# Fitting an antibody to a bacterial plasmid stabilization protein

The target, a bacterial plasmid stabilization protein, presents strands, loops and helices on which nonpolar side chains lie among charged groups and exposed backbone. An antibody Fv must cover the nonpolar surface without stranding polar atoms that water would otherwise satisfy. All structures and binding effects described here come from computation, not measurement.

Target sequence: MITLLAKAERDLRRIGPGPQRGRILAGLRDLDAGSDNLDTKALVGSAPWLRLRVGDYRVLYRDTDSAAGVVHVITRIVHRRELDRAVTTLPEG

Starting Fv: VH: EVQLLESGGGLVQPGGSLRLTCATSGFISSRTVMSWVRQAPGKGLEWVSSYRQSSGSTYYADSVKGRFTISRDNSKSTLSLHMNSLRAEDSALYFCAKNDSGPGKNGFGASWGQGTLVTVSS VL: DIQMTQSPSTLSASVGDRVTITCRASQSVRTLLAWYQQKPGKAPKLLIYTARNLQSGVPSRFSGSGSGTEFTLTISSLQPDDFATYYCQHLSSFPPTFGQGTKVEIK

In silico complex, binder last:
């Protein structure tokens, strides 16, 4: 299950319609499906936060248990050049 | 499409025991949460217990803790609810529900059985 | 535990009416809230998941809104098939409690 936080929704709108947004949305669907072909990794020093790579973009998220199963909480969707700055603004846990 | 079929309900005296079974057909992913939800006659829905497929973790409503045990037999594709020390207030229609977060799913109870009736009466 | 409070408990309406049902949580459930429809003698049917998303096969006159602690289910133009009892349920944590239900009756 995927939940986009407000900043992530704004990030996605800023990217705008097109092939890049389409790839990001496909990556989110694959994350929701539990695909093992995804490029995911923990953010060093920023537990419990994770990063999904989609081309030049990075989806910052964390996993939360729920009564409906695992929820992927998406906080940011940023270009790789903005990753370090975006990590400093991650909400607490 | 997933189908759920409950069985094992019946009439039982207070202090008695029953075993409810939910037969599942179709795909069950490691992301699935299976639940028992009950409804007393003329009343609302009450969550009873859940089983998380990924970890085998079990969860219970306070009203049933220590009396009910949920279990899953993956080889038979069944979910069970062992109910001990039954009370009049446990009388209800018991539904099996599947929360699935697999491909194209939202992780909510999209599949429900028709229910099996439990009556606890002297 | 998170308490879910639905209002109203009973609602009388005519075909064509706009119907609004509310659900309040005692603490934030973010968007992890579902709406169900139940008819007598039947299992509940999922209408809305994650507060705002229409389940496949559910008519577009149904919609959900809200986040955090306050949520609404709206039927834009009530149809004869919509006379039923409606439940909200949070799924943010265990126990995933239900609201007490709202019965929608014909006026």
């Amino acid at each position: 299950m995927i939940t986009l936080l407000a900043k992530a929704e704004r990030d996605l709108r800023r990217i705008g319609p097109g092939p890049q947004r389409g790839r990001i949305l496909a990556g989110l669907r694959d994350l929701d499906a539990g695909s093992d072909n995804l490029d995911t990794k923990a953010l060093v020093g920023s537990a419990p936060w994770l990063r999904l790579r989609v081309g030049d973009y990075r989806v910052l998220y964390r996993d939360t248990d729920s009564a409906a199963g695992v929820v992927h909480v998406i906080t940011r969707i940023v270009h790789r050049r903005e990753l370090d700055r975006a990590v400093t603004t991650l909400p607490e846990g | 499409e997933v189908q759920l079929l409950e069985s094992g309900g019946g009439l039982v005296q207070p202090g008695g025991s029953l075993r409810l079974t939910c037969a599942t057909s179709g795909f069950i992913s490691s992301r699935t949460v299976m639940s028992w939800v009950r409804q007393a006659p003329g009343k609302g829905l009450e969550w009873v217990s859940s089983y998380r497929q990924s970890s085998g973790s079990t969860y219970y409503a306070d009203s049933v803790k220590g009396r009910f045990t949920i279990s899953r037999d993956n080889s038979k594709s069944t979910l069970s609810l062992h109910m001990n020390s039954l009370r009049a207030e446990d009388s209800a229609l018991y539904f099996c529900a599947k929360n699935d977060s697999g491909p194209g799913k939202n992780g909510f109870g999209a599949s429900w059985g028709q229910g099996t009736l439990v009556t606890v009466s002297s | 535990d998170i308490q879910m409070t639905q209002s109203p408990s009973t609602l009388s309406a005519s075909v064509g009416d706009r119907v609004t049902i509310t659900c309040r949580a005692s603490q934030s459930v973010r968007t992890l809230l579902a709406w169900y429809q139940q008819k007598p003698g039947k299992a509940p049917k999922l209408l809305i998941y994650t507060a705002r998303n229409l389940q496949s096969g559910v008519p577009s006159r149904f919609s959900g809104s809200g986040s955090g602690t306050e949520f609404t289910l709206t039927i834009s133009s009530l149809q004869p098939d919509d006379f039923a009892t409606y439940y909200c349920q949070h799924l943010s944590s265990f126990p995933p409690t239900f609201g007490q239900g709202t019965k929608v009756e014909i006026k």

Binder residues are labelled VH or VL and numbered sequentially along each chain. Each variant is built on, and compared with, the baseline: the best design so far.

## CDR-L3 and the heavy-chain loops

The first variant is VL S93L, in CDR-L3. The starting Fv has no reliably modelled binding position, so the serine has no known partner. The change leaves predicted affinity about the same. The position remains uncertain, and the mutation is not kept.

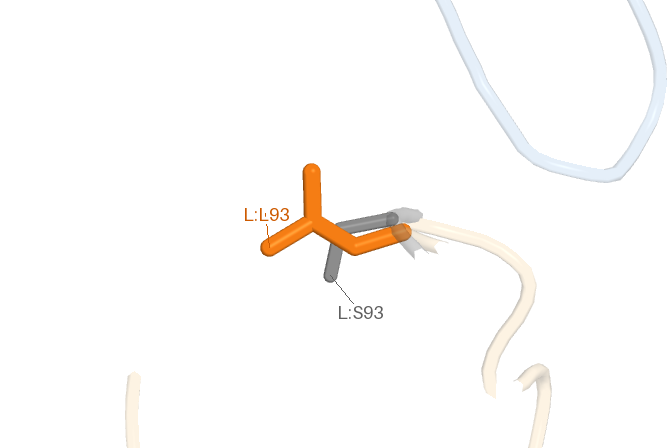
VL S93L, with no target residue near enough to draw; close-ups show old side chains in gray, new ones in orange and target residues in blue. Throughout, dashed lines are the polar contacts of just the one model drawn; the description keeps to bonds found in a majority of the models.

VH G107L + VL S93D alters CDR-H3 and CDR-L3, again at residues without assignable contacts. The pair makes for a worse predicted binder. No dependable complex emerges to explain why.

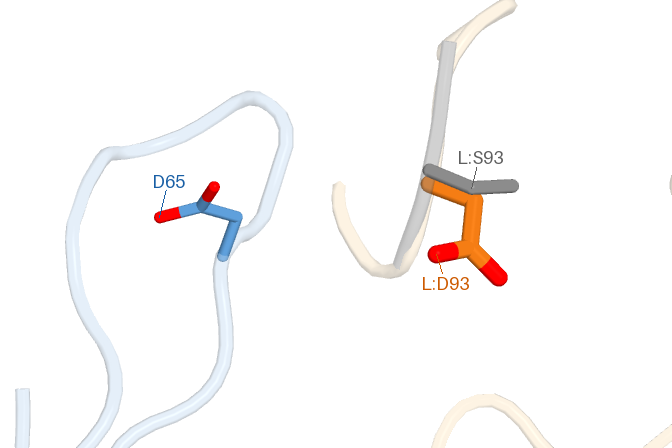
VL S93D, shown with target D65.

VH V33P + VH N106E + VH G107T + VL F94L spans CDR-H1, CDR-H3 and CDR-L3, where partners are likewise unknown. With these mutations, the complex is expected to be less stable. The docking stays unresolved, and no single cause can be identified.

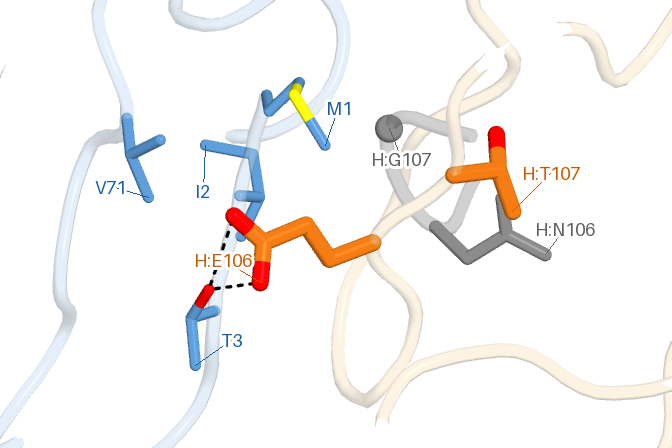
VH N106E + VH G107T with target M1, I2, T3 and V71, the old binder laid onto the new pose.

## The light chain and the target strands

VL T31I replaces a CDR-L1 threonine that has no established contact. The change increases predicted affinity. A defined complex now appears, with the isoleucine against target V73. Exchanging a hydroxyl for hydrocarbon plausibly suits this nonpolar strand residue. This variant becomes the baseline.

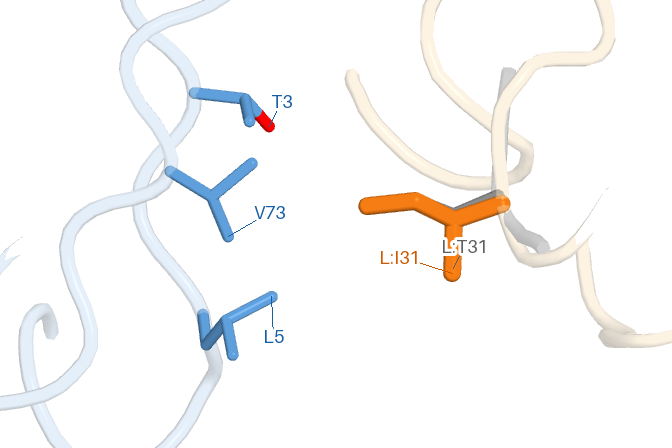
VL T31I with target T3, L5 and V73, the old binder laid onto the new pose.

Next comes VL R30N + VL Y49K + VL L91M + VL P96Y. VL R30 lies near the like-charged target R62, and framework VL Y49 rests on target M1. VL L91 touches target A68 and shares a backbone hydrogen bond with target A67, which VL P96 also touches. The set makes for a far worse predicted binder, with no reliable docking. Disturbing several nonpolar contacts may outweigh any relief of charge repulsion.

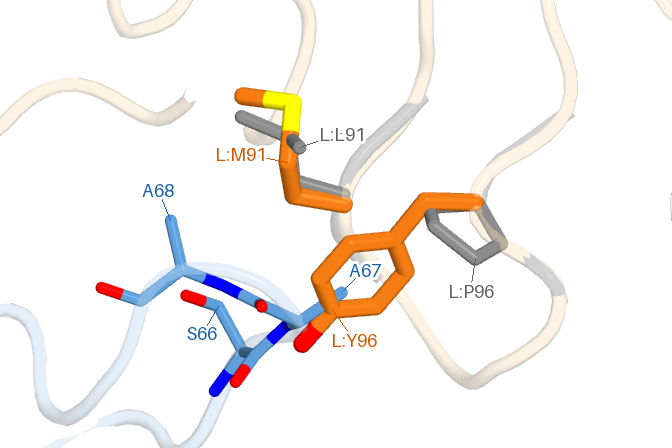
VL L91M + VL P96Y with target S66, A67 and A68, the variant laid onto the earlier pose.

VL T50G removes a CDR-L2 side chain that touches and hydrogen-bonds to target T3. The complex is predicted to be about as stable as before. Glycine only grazes T3, and VL N53 trades its bond to T3 for one to the target L4 backbone, while VL R30 bonds to target T64. These adjustments may compensate. The baseline stands.

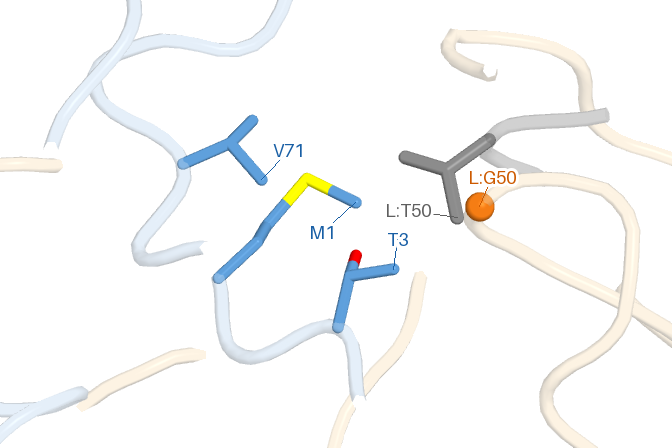
VL T50G with target M1, T3 and V71.

VH R52P + VL T50V + VL R52K + VL F94L changes the threonine at target T3, a phenylalanine against target A67, and both chains' R52. VH R52 forms a salt bridge with target D65 and bonds to the S66 backbone. VL R52 pairs with target E9, touches A6 and bonds to the L4 backbone. Predicted affinity falls sharply, and the docking becomes uncertain. Losing arginines that engage both acid and backbone is a likely contributor, though neither is tested alone.

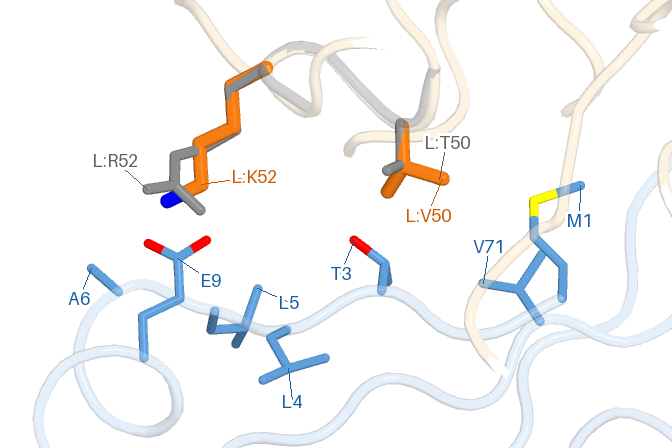
VL T50V + VL R52K with target M1, T3, L4, A6 and E9, the variant laid onto the earlier pose.

## Around the target's alanine loop

VH R31G + VL L91K replaces the leucine beside target A67 and A68, and an arginine that touches target G34 and hydrogen-bonds to target H72 and the D32 backbone. The pair makes for a far worse predicted binder, without a settled position. Glycine cannot supply those side-chain bonds, and burying lysine beside alanines is probably costly.

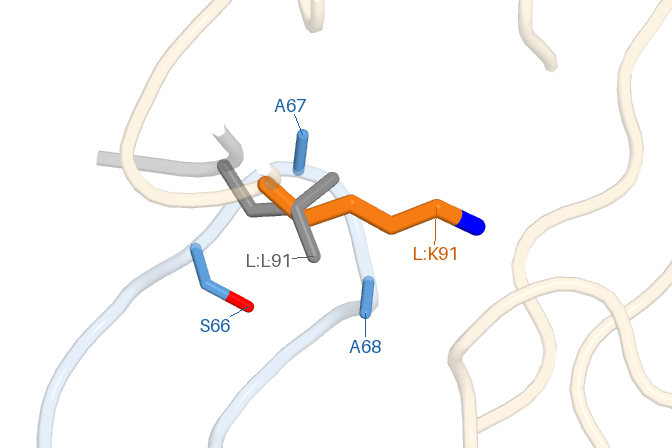
VL L91K with target S66, A67 and A68.

VH N99L + VH K105Y + VL L91F + VL S92L revisits that leucine. Of the other residues, VH N99 bonds to the target A68 backbone, VH K105 has no lasting contact, and VL S92 grazes target D65. The mutated complex is predicted to be more stable.

VH L99 and VL F91 both meet target M1 and A68, and VL F91 keeps the backbone bond to A67. VH Y105 reaches target L4, L12 and L25, while VL L92 makes only glancing contact. Greater nonpolar burial probably explains the gain, although credit cannot be divided. All four mutations enter the baseline.

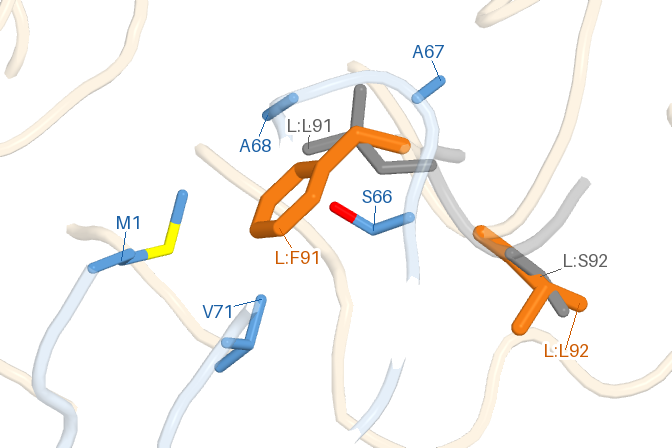
VL L91F + VL S92L with target M1, S66, A67, A68 and V71.

VH V33I + VH R52Y + VL T50A alters a valine against target A67 and A68, the arginine paired with target D65, and the threonine at target T3. The change greatly decreases predicted affinity, leaving no trustworthy docking. Since glycine was tolerated at VL 50, suspicion falls on the lost salt bridge or on crowding by isoleucine.

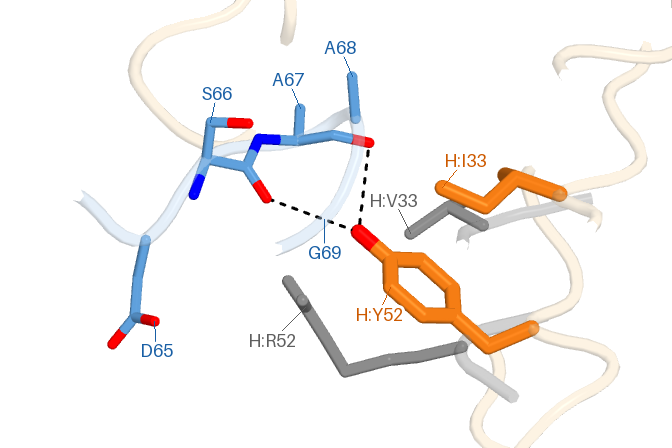
VH R52Y + VH V33I with target D65, S66, A67, A68 and G69.

In VH G107I + VL N53M + VL F91H, the glycine has no steady partner, the asparagine bonds to target T3, and the phenylalanine covers target M1 and A68. The result is an essentially unchanged predicted binder. VL H91 preserves the ring's contacts and the backbone bond, VL M53 lies against target T3 and L4, and VH I107 finds no partner. Either ring apparently fits at VL 91. The baseline is retained.

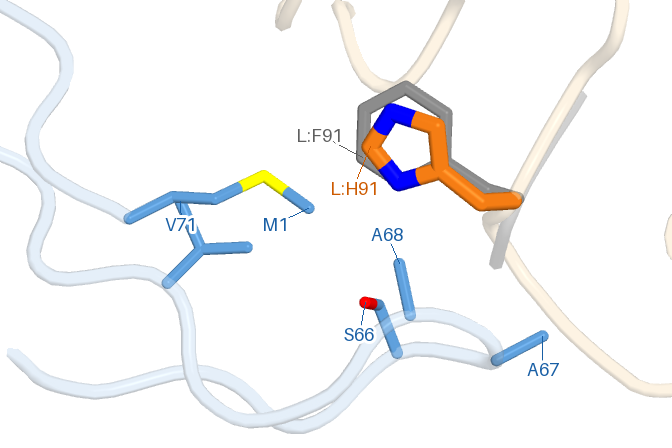
VL F91H with target M1, S66, A67, A68 and V71.

VH V33N + VH N106W + VH G107Y replaces the valine at target A67 and A68 and two CDR-H3 residues lacking steady contacts. The complex is expected to be far less stable, and cannot be placed reliably. A polar amide may suit the alanines poorly, or the large rings may distort CDR-H3.

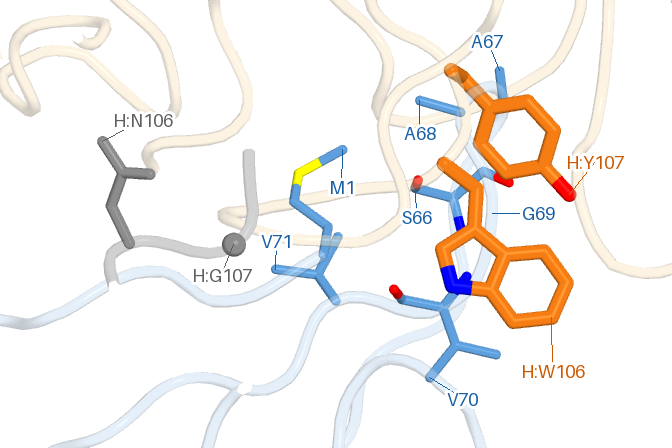
VH N106W + VH G107Y with target M1 and S66 through V71, the variant laid onto the earlier pose.

## CDR-L1 and CDR-H3

VH G107S + VL R30Y changes the unengaged glycine and an arginine that bonds to target T64 but sits near the positive target R62. The pair increases predicted affinity.

VL Y30 nestles against target L5, W49, R62, V73 and P91, and hydrogen-bonds to R62 and the G93 backbone. VH S107 merely brushes target M1. The Fv shifts, giving VH R31 a salt bridge with target D32 while VL T50 loses its bond to target T3. The tyrosine probably matters most, replacing repulsion with ring contacts, but it is not tested alone. Both mutations are carried forward.

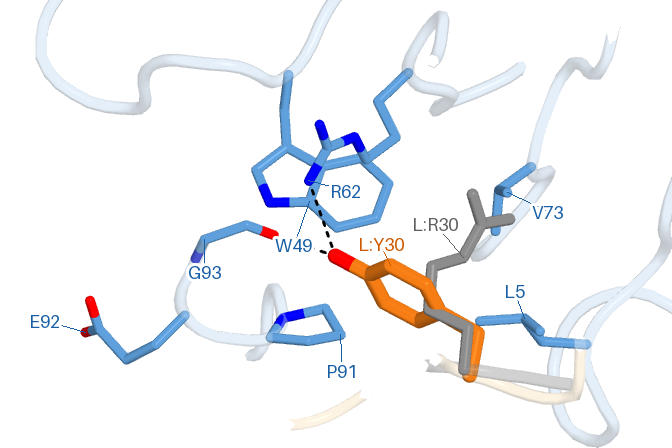
VL R30Y with target L5, W49, R62, V73 and P91, the old binder laid onto the new pose.

In VH S101N + VH G104K + VL S93D, VH S101 bonds to the backbone of target A68 and V70, VH G104 bonds through its backbone to target I2 and D32, and VL S93 skims target D65 through A67. The combination makes for a better predicted binder.

VH N101 touches target M1 and retains a bond to A68, but VH K104 has no steady partner and VL D93 makes only light contact. The benefit may be indirect: VH Y105 regains target L25, lost in the preceding shift, and VH N106 now touches target T3 and bonds to the L4 backbone. This becomes the baseline, including VL S93D, which earlier belonged to a losing pair.

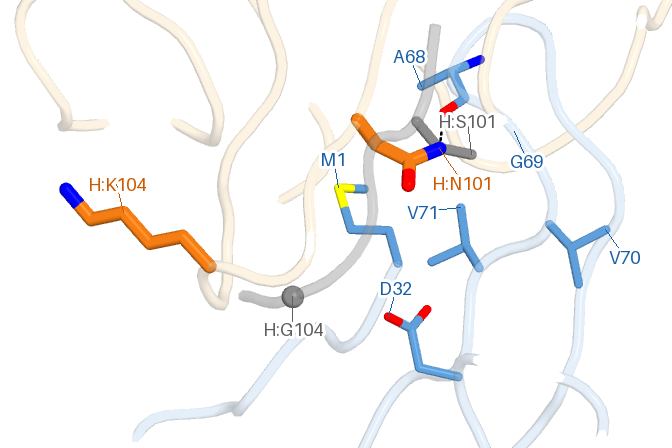
VH S101N + VH G104K with target M1, D32, A68, G69, V70 and V71.

VH L99F + VH N106D alters the leucine against target A68 and that asparagine, which also pairs backbone to backbone with target I2. The complex is predicted to be far less stable.

VH D106 keeps the I2 pairing and bonds to target T3, but loses the L4 bond, perhaps because a carboxylate cannot donate a hydrogen bond. VH F99 contacts target A67 instead of A68, and VH Y105 and VH F108 lose target L25 and M1, respectively. Either mutation could be responsible, and neither is kept.

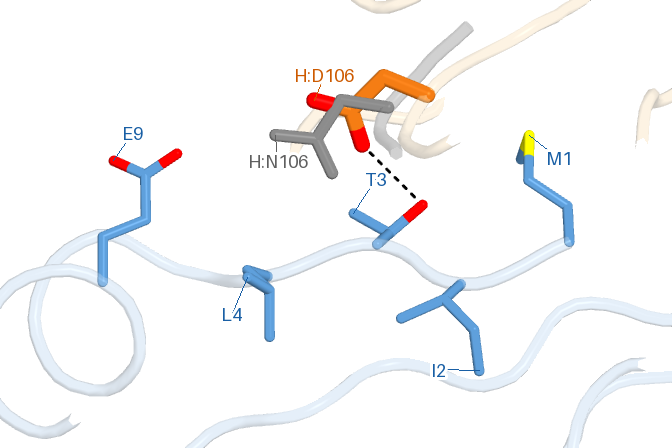
VH N106D with target M1, I2, T3, L4 and E9.

## What the target asks of a binder

The best design carries VH N99L + S101N + G104K + K105Y + G107S and VL R30Y + T31I + L91F + S92L + S93D. It has a confidently modelled interface and is predicted to bind far better than the start.

Final Fv: VH: EVQLLESGGGLVQPGGSLRLTCATSGFISSRTVMSWVRQAPGKGLEWVSSYRQSSGSTYYADSVKGRFTISRDNSKSTLSLHMNSLRAEDSALYFCAKLDNGPKYNSFGASWGQGTLVTVSS VL: DIQMTQSPSTLSASVGDRVTITCRASQSVYILLAWYQQKPGKAPKLLIYTARNLQSGVPSRFSGSGSGTEFTLTISSLQPDDFATYYCQHFLDFPPTFGQGTKVEIK

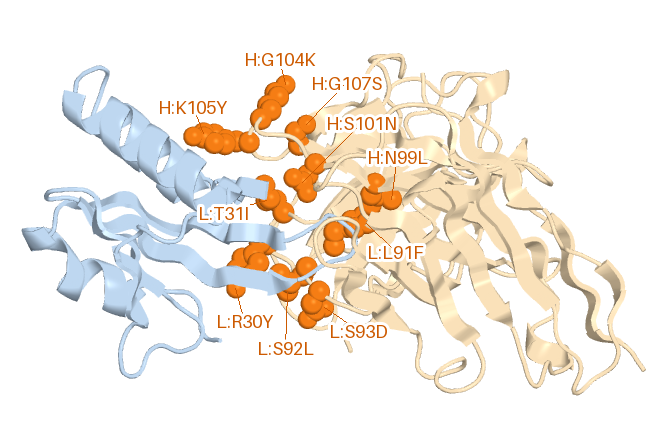
The final complex, with the target pale blue, the binder pale orange and side chains that differ from the start as orange spheres.

The predictions favor nonpolar cover for the target's first strand and alanine loop. Isoleucine at VL 31, the only gain traced to a single mutation, ends up against target T3. Target A67 and A68 are enclosed by VH V33, VH L99, VL F94, VL P96 and a ring at VL 91. Tyrosines suit the flanking patches: VL 30 at target L5, W49, R62 and V73, and VH 105 at target I2, L4 and L25.

The favored polar partners are arginines at VH 31 and VH 52, facing target D32 and D65, and neutral amides at VH 101 and VH 106, bonding to target backbone.

The predictions argue against replacing those arginines or VH V33, and against positive charge at VL 30 or VL 91, an acid at VH 106 or a bulky ring at VH 99. These cautions remain inferences, because each rests on variants with several mutations.